Minibinder variants against formylmethanofuran dehydrogenase subunit C

The binder covered a largely helical surface of molybdenum-containing formylmethanofuran dehydrogenase 1 subunit C. One target helix presented alanine, valine, leucine, glutamine and cysteine side chains, while neighbouring helices and loops added aromatic rings, polar groups and an arginine. All structures and outcomes described here were computed, and no affinity was measured in an experiment.

Target sequence: MAEKKITLNMITCRTIQQGVGMEAGKTSQKYFDACTIMHMHPDDMKRLGVWKNTNVRVTSSAGSVIVKAVETREDLVPGLAHIPMGPWANRIVPAYTFSTGEPCFKGFPVDVEVAANERIMGAVEVLQDACGLLRK

Starting minibinder, 68 residues: SNYQEEKLDPKFISDLADLLEYYDDKEEIEEFVKENFAPDKDFFKEFVKKIRNLGYKKQAETLIKIMQ

The two are predicted to dock like this:
């Protein structure tokens, strides 16, 4: 039975070495495609009733963002999700404290729900949204 | 409300720096930069100084060129 919303532990890492190829010719579209995905375990996708490449809303204590759910081909354990570091991930990364220096490996809780008809914000748009929300 | 403080967030600085280097729609990025930094030139000068000290020297020069 599909759940309307599930809770996962999200990690995001600056160590994603897409940057090895990025210097060779990254475009706005390649940057967008690389950063607007969330890798999910197939079991978690089944729990939510979401197909691969379906948009989802990811919500943390810091806010929410729309990204594309992608089934990982690597052994990500159930309950763990990964989003590449970037403007979209940063809308949901909670405020960092001074006690560590390696926040991406601890993870943080997120709620995930299907958002099939929701649009993913563009790169400039997501930065404007971050600034606009705080100007009020 | 001091909305300029949100631009000092390390996450925002990192994201802006990435867009300045890798985003190929230069007109869209330039418009965003002008809109967000033009209201306070003193803050802009301090922002450029801050990101230069953080190691974003190329991006700092790009911001200066945009705001000329």

Each design was made from the best one so far, called the template, and compared with it. Mutations always refer to the binder, as do residues not marked as the target's.

Design 1 introduced Y3I, E6P and L16A into the starting sequence and was a poorer predicted binder. Tyr3 and Glu6, in helix 1, had made no lasting target contact, and Leu16, in helix 2, had only grazed target Leu127. The variant could not be placed reliably. Proline can disrupt a helix and alanine can leave a cavity, so the cost may have lain in the binder's own fold.

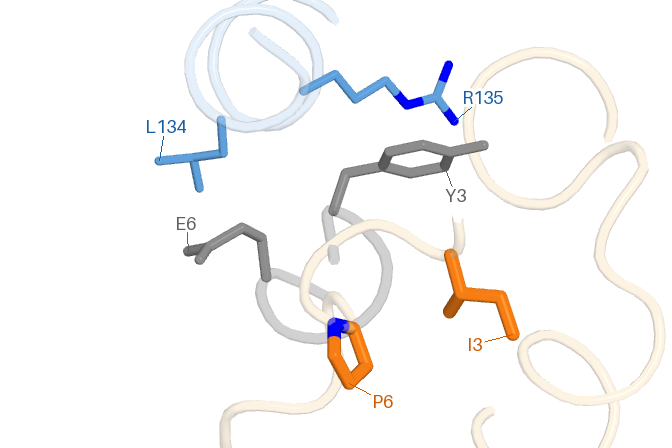
E6P and Y3I near target Leu134 and Arg135, with the variant laid onto the template's pose, old side chains in gray, new ones in orange and target residues in blue. Only one of the repeated predictions is pictured each time, with dashes for its possible hydrogen bonds; only those that persist from model to model count as bonds in the text.

With Y3W, E6L and E28Y in design 2, the modelled interface deteriorated sharply. Of the replaced residues, only Glu28 in helix 3 had a steady contact, against target Val124. A tyrosine ring may have been too bulky there, but no dependable binding arrangement emerged, and the mutations' effects could not be separated.

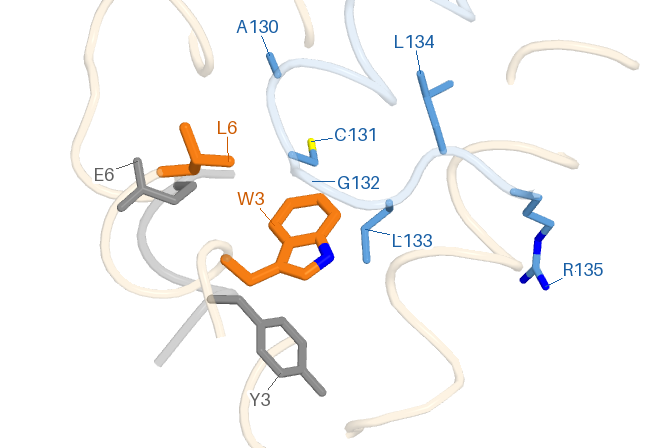
Y3W and E6L beside the target stretch from Ala130 to Arg135.

Design 3 combined Y3D, K7F and D24H, and the predicted effect was negative. Asp3 brushed target Cys131 and Leu133, and Phe7 rested on that cysteine, which Lys7 had scarcely reached. In the loop after helix 2, His24 kept the aspartate's packing against target Thr27 and Ser28 and its hydrogen bonds to the serine. These contacts did not explain the decline.

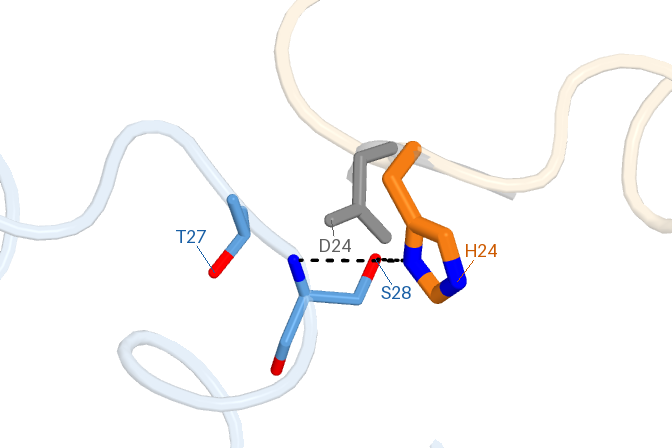
D24H with target Thr27 and Ser28.

Design 4, carrying E6R, D15S and I51M, was a better predicted binder and became the template. Like the aspartate before it, Ser15 in helix 2 lay against target Pro87 and hydrogen-bonded to target Asn90, but it also reached target Leu127. Arg6 and Lys7 now met target Cys131, and Lys11 added a backbone hydrogen bond to target Asn90 and contact with target Tyr96. Position 51, in helix 4, stayed out of the interface. A small, uncharged serine may have let helix 2 settle closer, although no mutation could be credited alone.

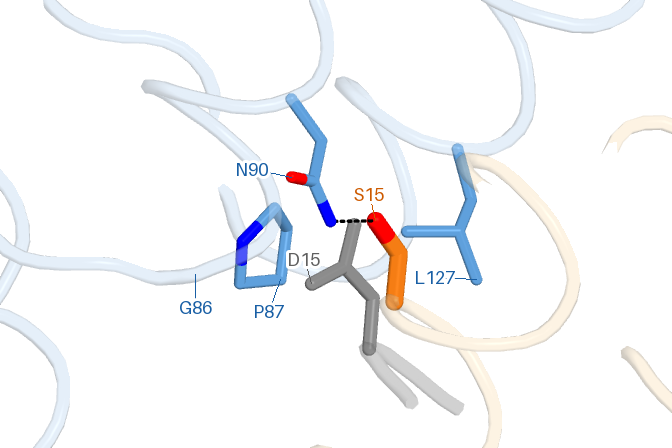
D15S among target Gly86, Pro87, Asn90 and Leu127.

F12V, L16V and D24L made design 5 a much poorer predicted binder. In the template, Phe12 had covered target Leu127 and Cys131, Leu16 had met the same leucine, and Asp24 had lain against target Thr27 and Ser28. The variant had no trustworthy placement. Valines are shorter and less suited to a helix, so they plausibly weakened the nonpolar face, while leucine removed a polar group from the loop.

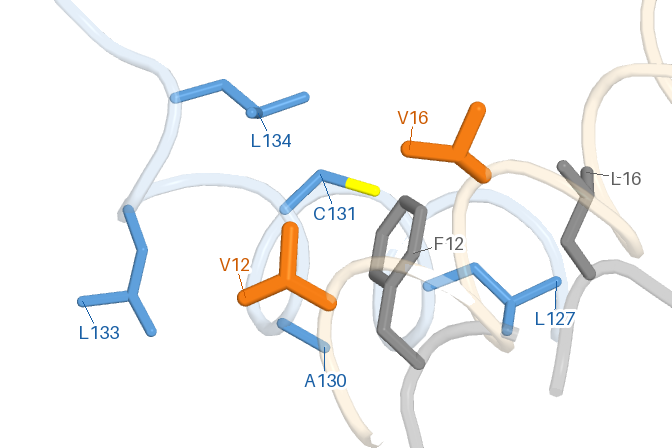
F12V and L16V facing target Leu127, Ala130, Cys131, Leu133 and Leu134.

In design 6, D18L, L19R and Y22Q had a strongly negative predicted effect. All lay in helix 2. Asp18 had formed a salt bridge with target Arg14 and a hydrogen bond to target Tyr31, Leu19 had nestled among target Tyr31, Pro87, Ala123 and Leu127, and Tyr22 had touched target Met22 and Tyr31. No convincing complex formed in the model. Losing the ion pair and putting a charge into a nonpolar hollow were both likely costs.

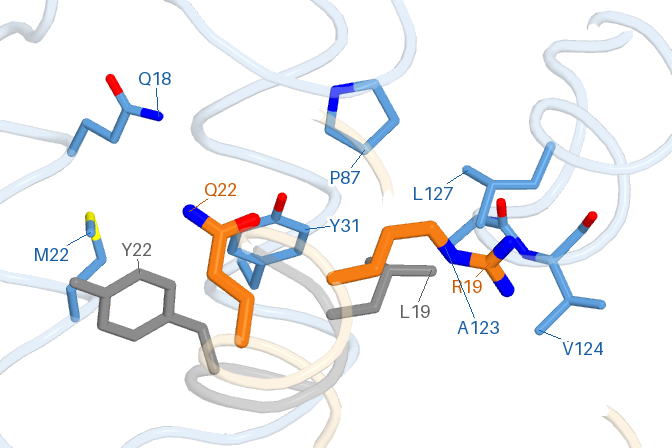
L19R and Y22Q laid onto the template's pose, near target Met22, Tyr31, Pro87, Ala123 and Leu127.

Design 7 carried F32A alone, and the modelled interface deteriorated greatly. From helix 3, Phe32 had spread across target Val124, Leu127 and Gln128. Ala32 met target Leu134 instead, while Asn36 picked up target Leu133 and Lys7 left target Cys131. The ring's coverage of the target helix appeared to be something a methyl group could not replace.

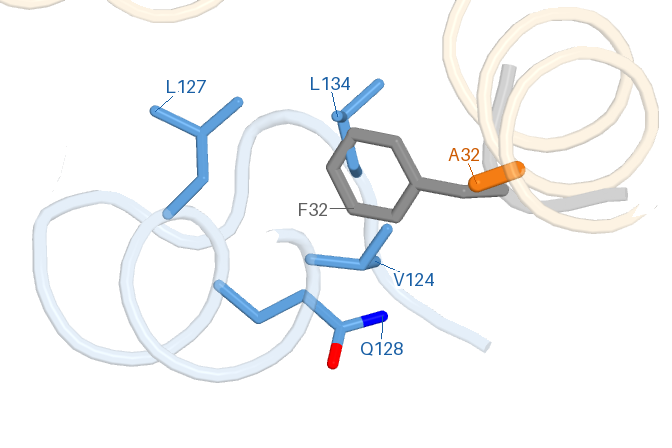
F32A with target Val124, Leu127, Gln128 and Leu134.

Design 8 made the mutation F32L and was a far poorer predicted binder. Leu32 retained target Val124 but not Leu127 or Gln128. Elsewhere, Pro10 and Lys11 gained target Phe98, while contacts from Lys7 to target Cys131 and from Lys11 to target Tyr96 disappeared. Together with the alanine result, this suggested that hydrophobicity alone was insufficient and that the site favored phenylalanine's reach and flat face.

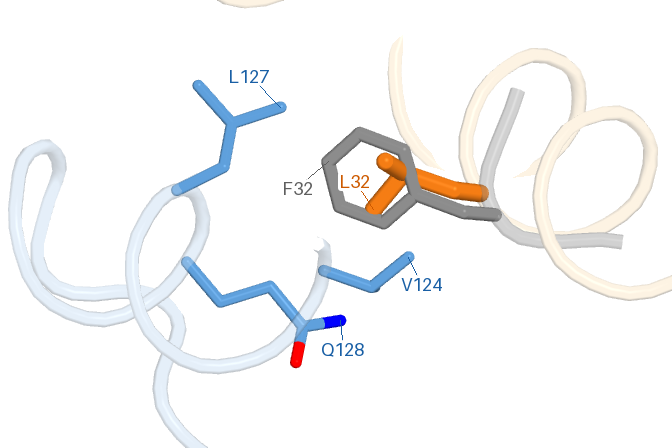
F32L beside target Val124, Leu127 and Gln128.

For K11W, in design 9, the predicted effect was negative. Lys11 in helix 2 had run along target Asn90, Val93 and Tyr96 and hydrogen-bonded to the valine's backbone. Trp11 kept its own backbone bond to target Asn90 and exchanged target Tyr96 for Phe98, but lost the bond to the valine. The binder also shifted, taking Arg6 off target Cys131 and close to the like charge of target Arg91. A slender chain with a polar tip seemed to fit better than a rigid indole.

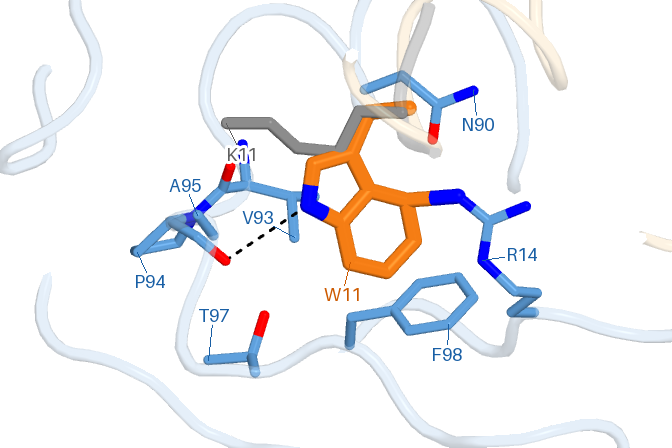
K11W among target Arg14, Asn90, Val93 and Phe98.

Design 10 paired L16R with Y22E, and the modelled interface deteriorated severely. Leu16 had leaned on target Leu127, and Tyr22 on target Met22 and Tyr31. Both mutations put charges against largely nonpolar partners, a plausible penalty, although the variant's position was too uncertain to show new contacts.

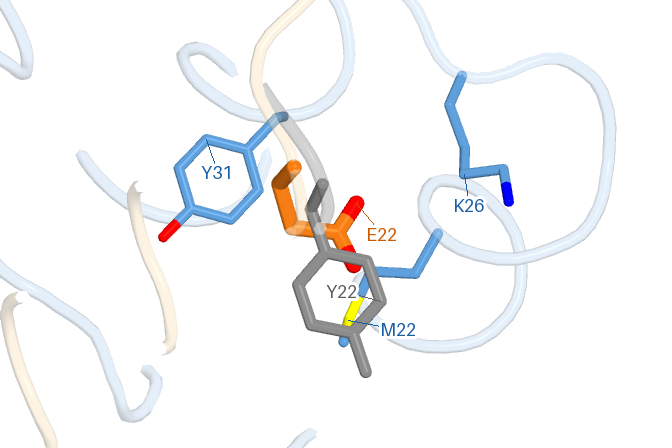
Y22E laid onto the template's pose, with target Met22, Lys26 and Tyr31.

R6F and F32H gave design 11, a much poorer predicted binder. It sat differently on the target. Phe6 only skimmed target Ala130, where Arg6 had rested on target Cys131. His32 abandoned target Val124, Leu127 and Gln128 for target Gly132 and Leu133, and hydrogen-bonded to the cysteine's backbone. This agreed with a need for a large nonpolar ring at position 32, though R6F may have contributed.

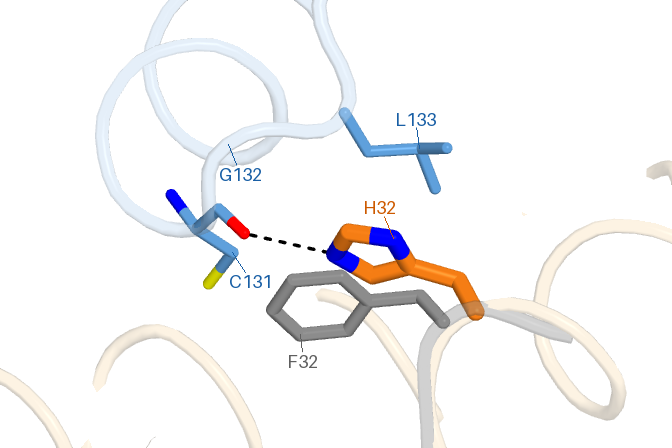
F32H near target Cys131, Gly132 and Leu133, with the old binder laid onto the new pose.

When design 12 brought in S15A and D24H, the modelled interface deteriorated. Ala15 stayed on target Pro87 but lost the serine's hydrogen bond to target Asn90 and its contact with target Leu127. His24 kept a backbone hydrogen bond to target Ser28, while its packing moved toward target Lys26, whose backbone it also bonded. Either the missing hydroxyl or the altered loop could have been responsible.

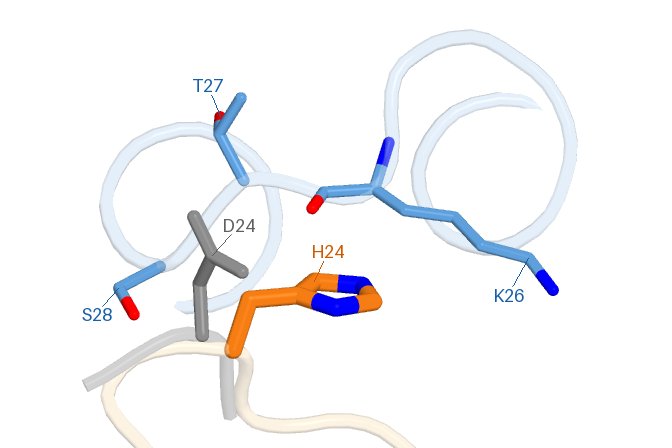
D24H alongside target Lys26, Thr27 and Ser28.

Design 13, with E28I, was a poorer predicted binder. Ile28 sat against target Val124 as the glutamate had, and Pro10 gained target Phe98, so the contacts offered no clear reason. A more hydrophobic side chain was not automatically an advantage beside a nonpolar target residue.

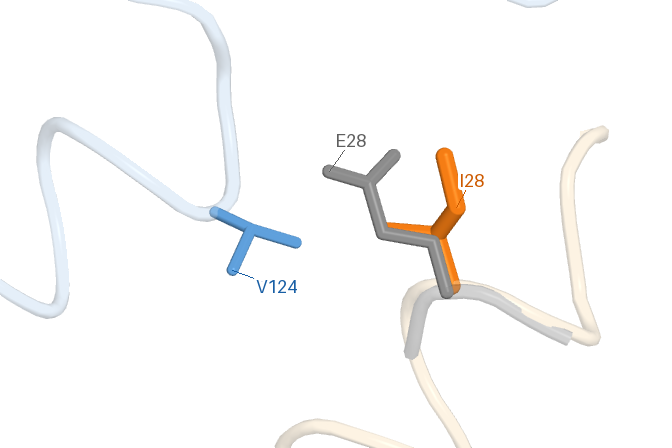
E28I next to target Val124.

In design 14, R6L and K7M improved the modelled interface greatly, and both were carried forward in the new template. Leu6 and Met7 lay against target Cys131, as arginine and lysine had. Tyr23 gained target Tyr31, while Lys11 lost target Tyr96, and Ser15 and Leu16 eased away from target Leu127. Uncharged side chains probably suited the cysteine's surroundings better, though neither mutation was tested alone. Leu6 had also appeared in design 2, so it did not guarantee a gain in other company.

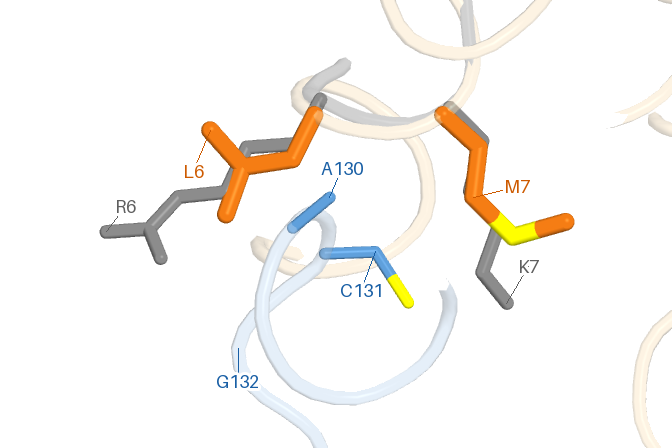
R6L and K7M by target Ala130, Cys131 and Gly132.

Design 15 introduced M7W, D18L and L19W, with a strongly negative predicted effect. Met7 had touched target Cys131, Asp18 had paired with target Arg14, and Leu19 had filled the space between target Tyr31, Pro87, Ala123 and Leu127. No reliable complex was obtained. Tryptophan may have overfilled that space, and, as in design 6, leucine at position 18 could not form the salt bridge.

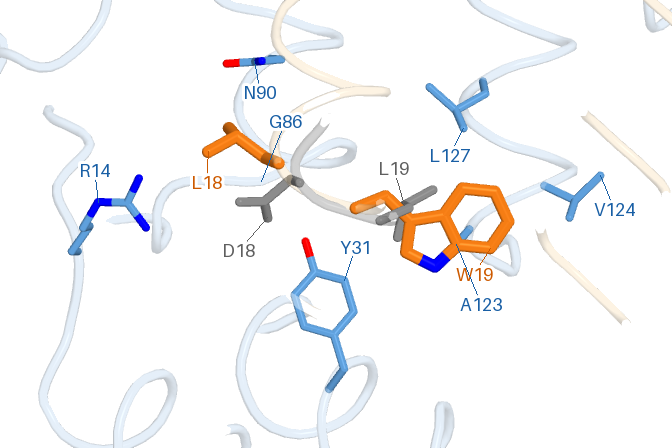
L19W and D18L among target Arg14, Tyr31, Asn90, Ala123 and Leu127.

With F12Y, D18A and D25G, design 16 was a far poorer predicted binder. Tyr12 held target Leu127 and Cys131 but lost the phenylalanine's contact with target Ala130. Ala18 gave up the salt bridge to target Arg14 and the hydrogen bond to target Tyr31. In the loop, positions 24 and 25 both lost their backbone hydrogen bonds to target Ser28. The loss of these polar links was a likely cause, though the added hydroxyl at position 12 could also have mattered.

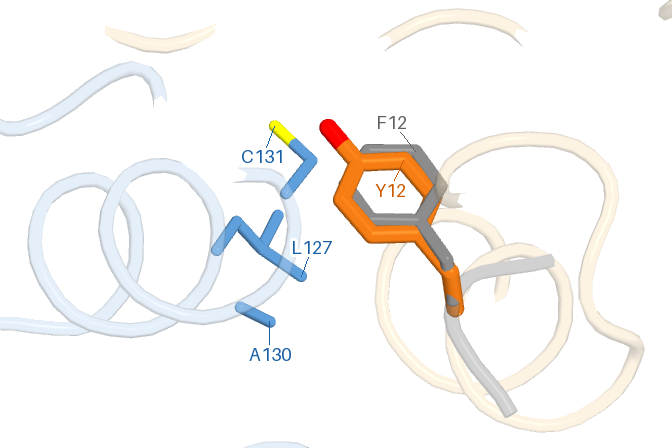
F12Y facing target Leu127, Ala130 and Cys131.

The mutation in design 17 was Y23G, and its predicted effect was positive, making this design the template. Tyr23 had lain against target Ser28, Tyr31 and Ala123, whereas Gly23 only grazed target Tyr31. Neighbouring Asp24 gave up target Thr27 and its backbone bond to target Ser28, but reached target Gln29 and hydrogen-bonded to the backbone of target Lys30 and Tyr31. Glycine's small size and flexibility apparently let the aspartate find a position worth more than the lost ring contacts.

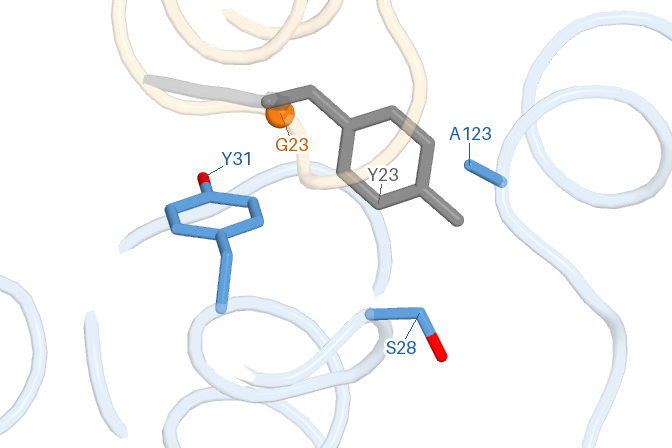
Y23G with target Ser28, Tyr31 and Ala123.

Design 18 combined L16F, D18T and Y22F, and the modelled interface deteriorated. Phe16, like the leucine, hardly reached target Leu127. Thr18 rested on target Tyr31 but lacked the aspartate's hydrogen bond to it and the salt bridge to target Arg14. Phe22 kept target Tyr31 and added target Met22. The contacts of Lys11 also rearranged, and Phe12 left target Ala130. Losing the carboxylate was a plausible cause, but it was not isolated.

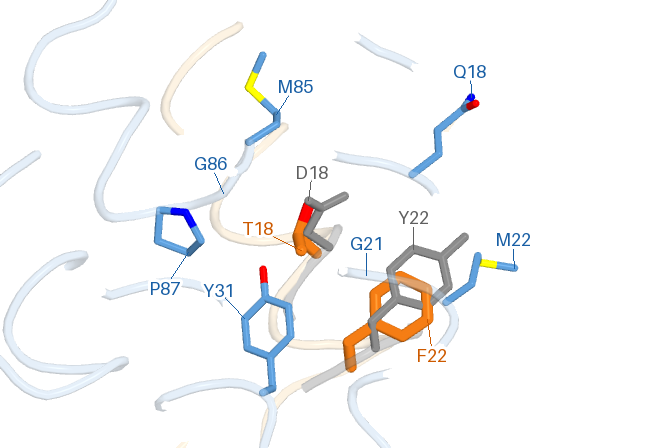
Y22F and D18T near target Gln18, Met22, Tyr31, Met85 and Pro87.

Design 19 carried Y22F by itself, and the predicted effect was about neutral, so the template stayed. Phe22 retained the tyrosine's contact with target Tyr31 and again added target Met22. The hydroxyl therefore seemed dispensable, which pointed to D18T, L16F or their combination with the other changes as the source of design 18's decline.

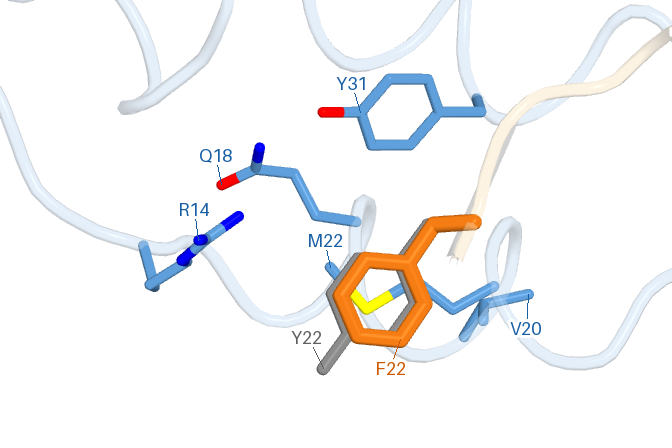
Y22F among target Arg14, Gln18, Val20, Met22 and Tyr31.

The best overall was design 17, which differed from the start by E6L, K7M, D15S, Y23G and I51M. It was a far better predicted binder than the starting sequence, and its interface was modelled with confidence.

Its sequence: SNYQELMLDPKFISSLADLLEYGDDKEEIEEFVKENFAPDKDFFKEFVKKMRNLGYKKQAETLIKIMQ

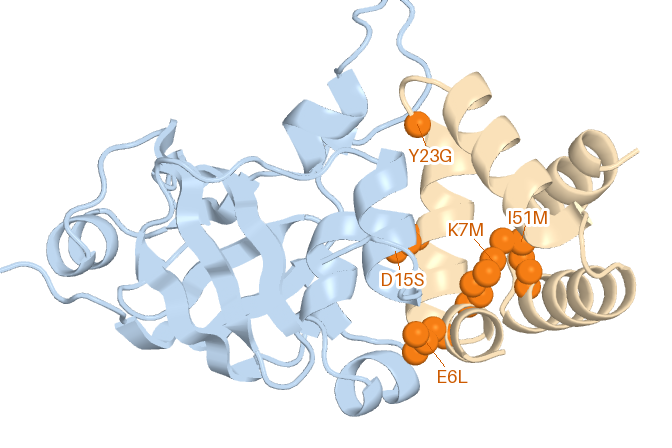
The whole final complex, with the target in pale blue, the binder in pale orange and side chains that differ from the start as orange spheres.

Taken together, the predictions favored nonpolar coverage of the target helix from Ala123 to Cys131. The clearest preference was for phenylalanine at binder position 32, over target Leu127 and Gln128, where even leucine was much poorer. Leu6 and Met7 together were preferred to positively charged residues beside target Cys131. Phe12 and Leu19 completed this face, although they were only ever replaced alongside other residues. Met51 made no steady target contact, and its value remained unknown.

Around that face, the predictions favored well-placed polar groups: lysine at 11 reaching the backbone of target Val93, serine at 15 by target Asn90, and aspartate at 18 by target Arg14 and Tyr31, with the evidence for the latter two coming from combined mutations. The loop did best with glycine at 23 and aspartate at 24 against the target backbone from Lys30 to Phe32. Position 22 accepted tyrosine or phenylalanine, and position 28 preferred glutamate to isoleucine. The changes to avoid on this evidence were smaller residues at 32 and tryptophan at 11 and, less certainly, arginine at 16 or 19, extra bulk at 19, and removal of the carboxylate at 18 or 24.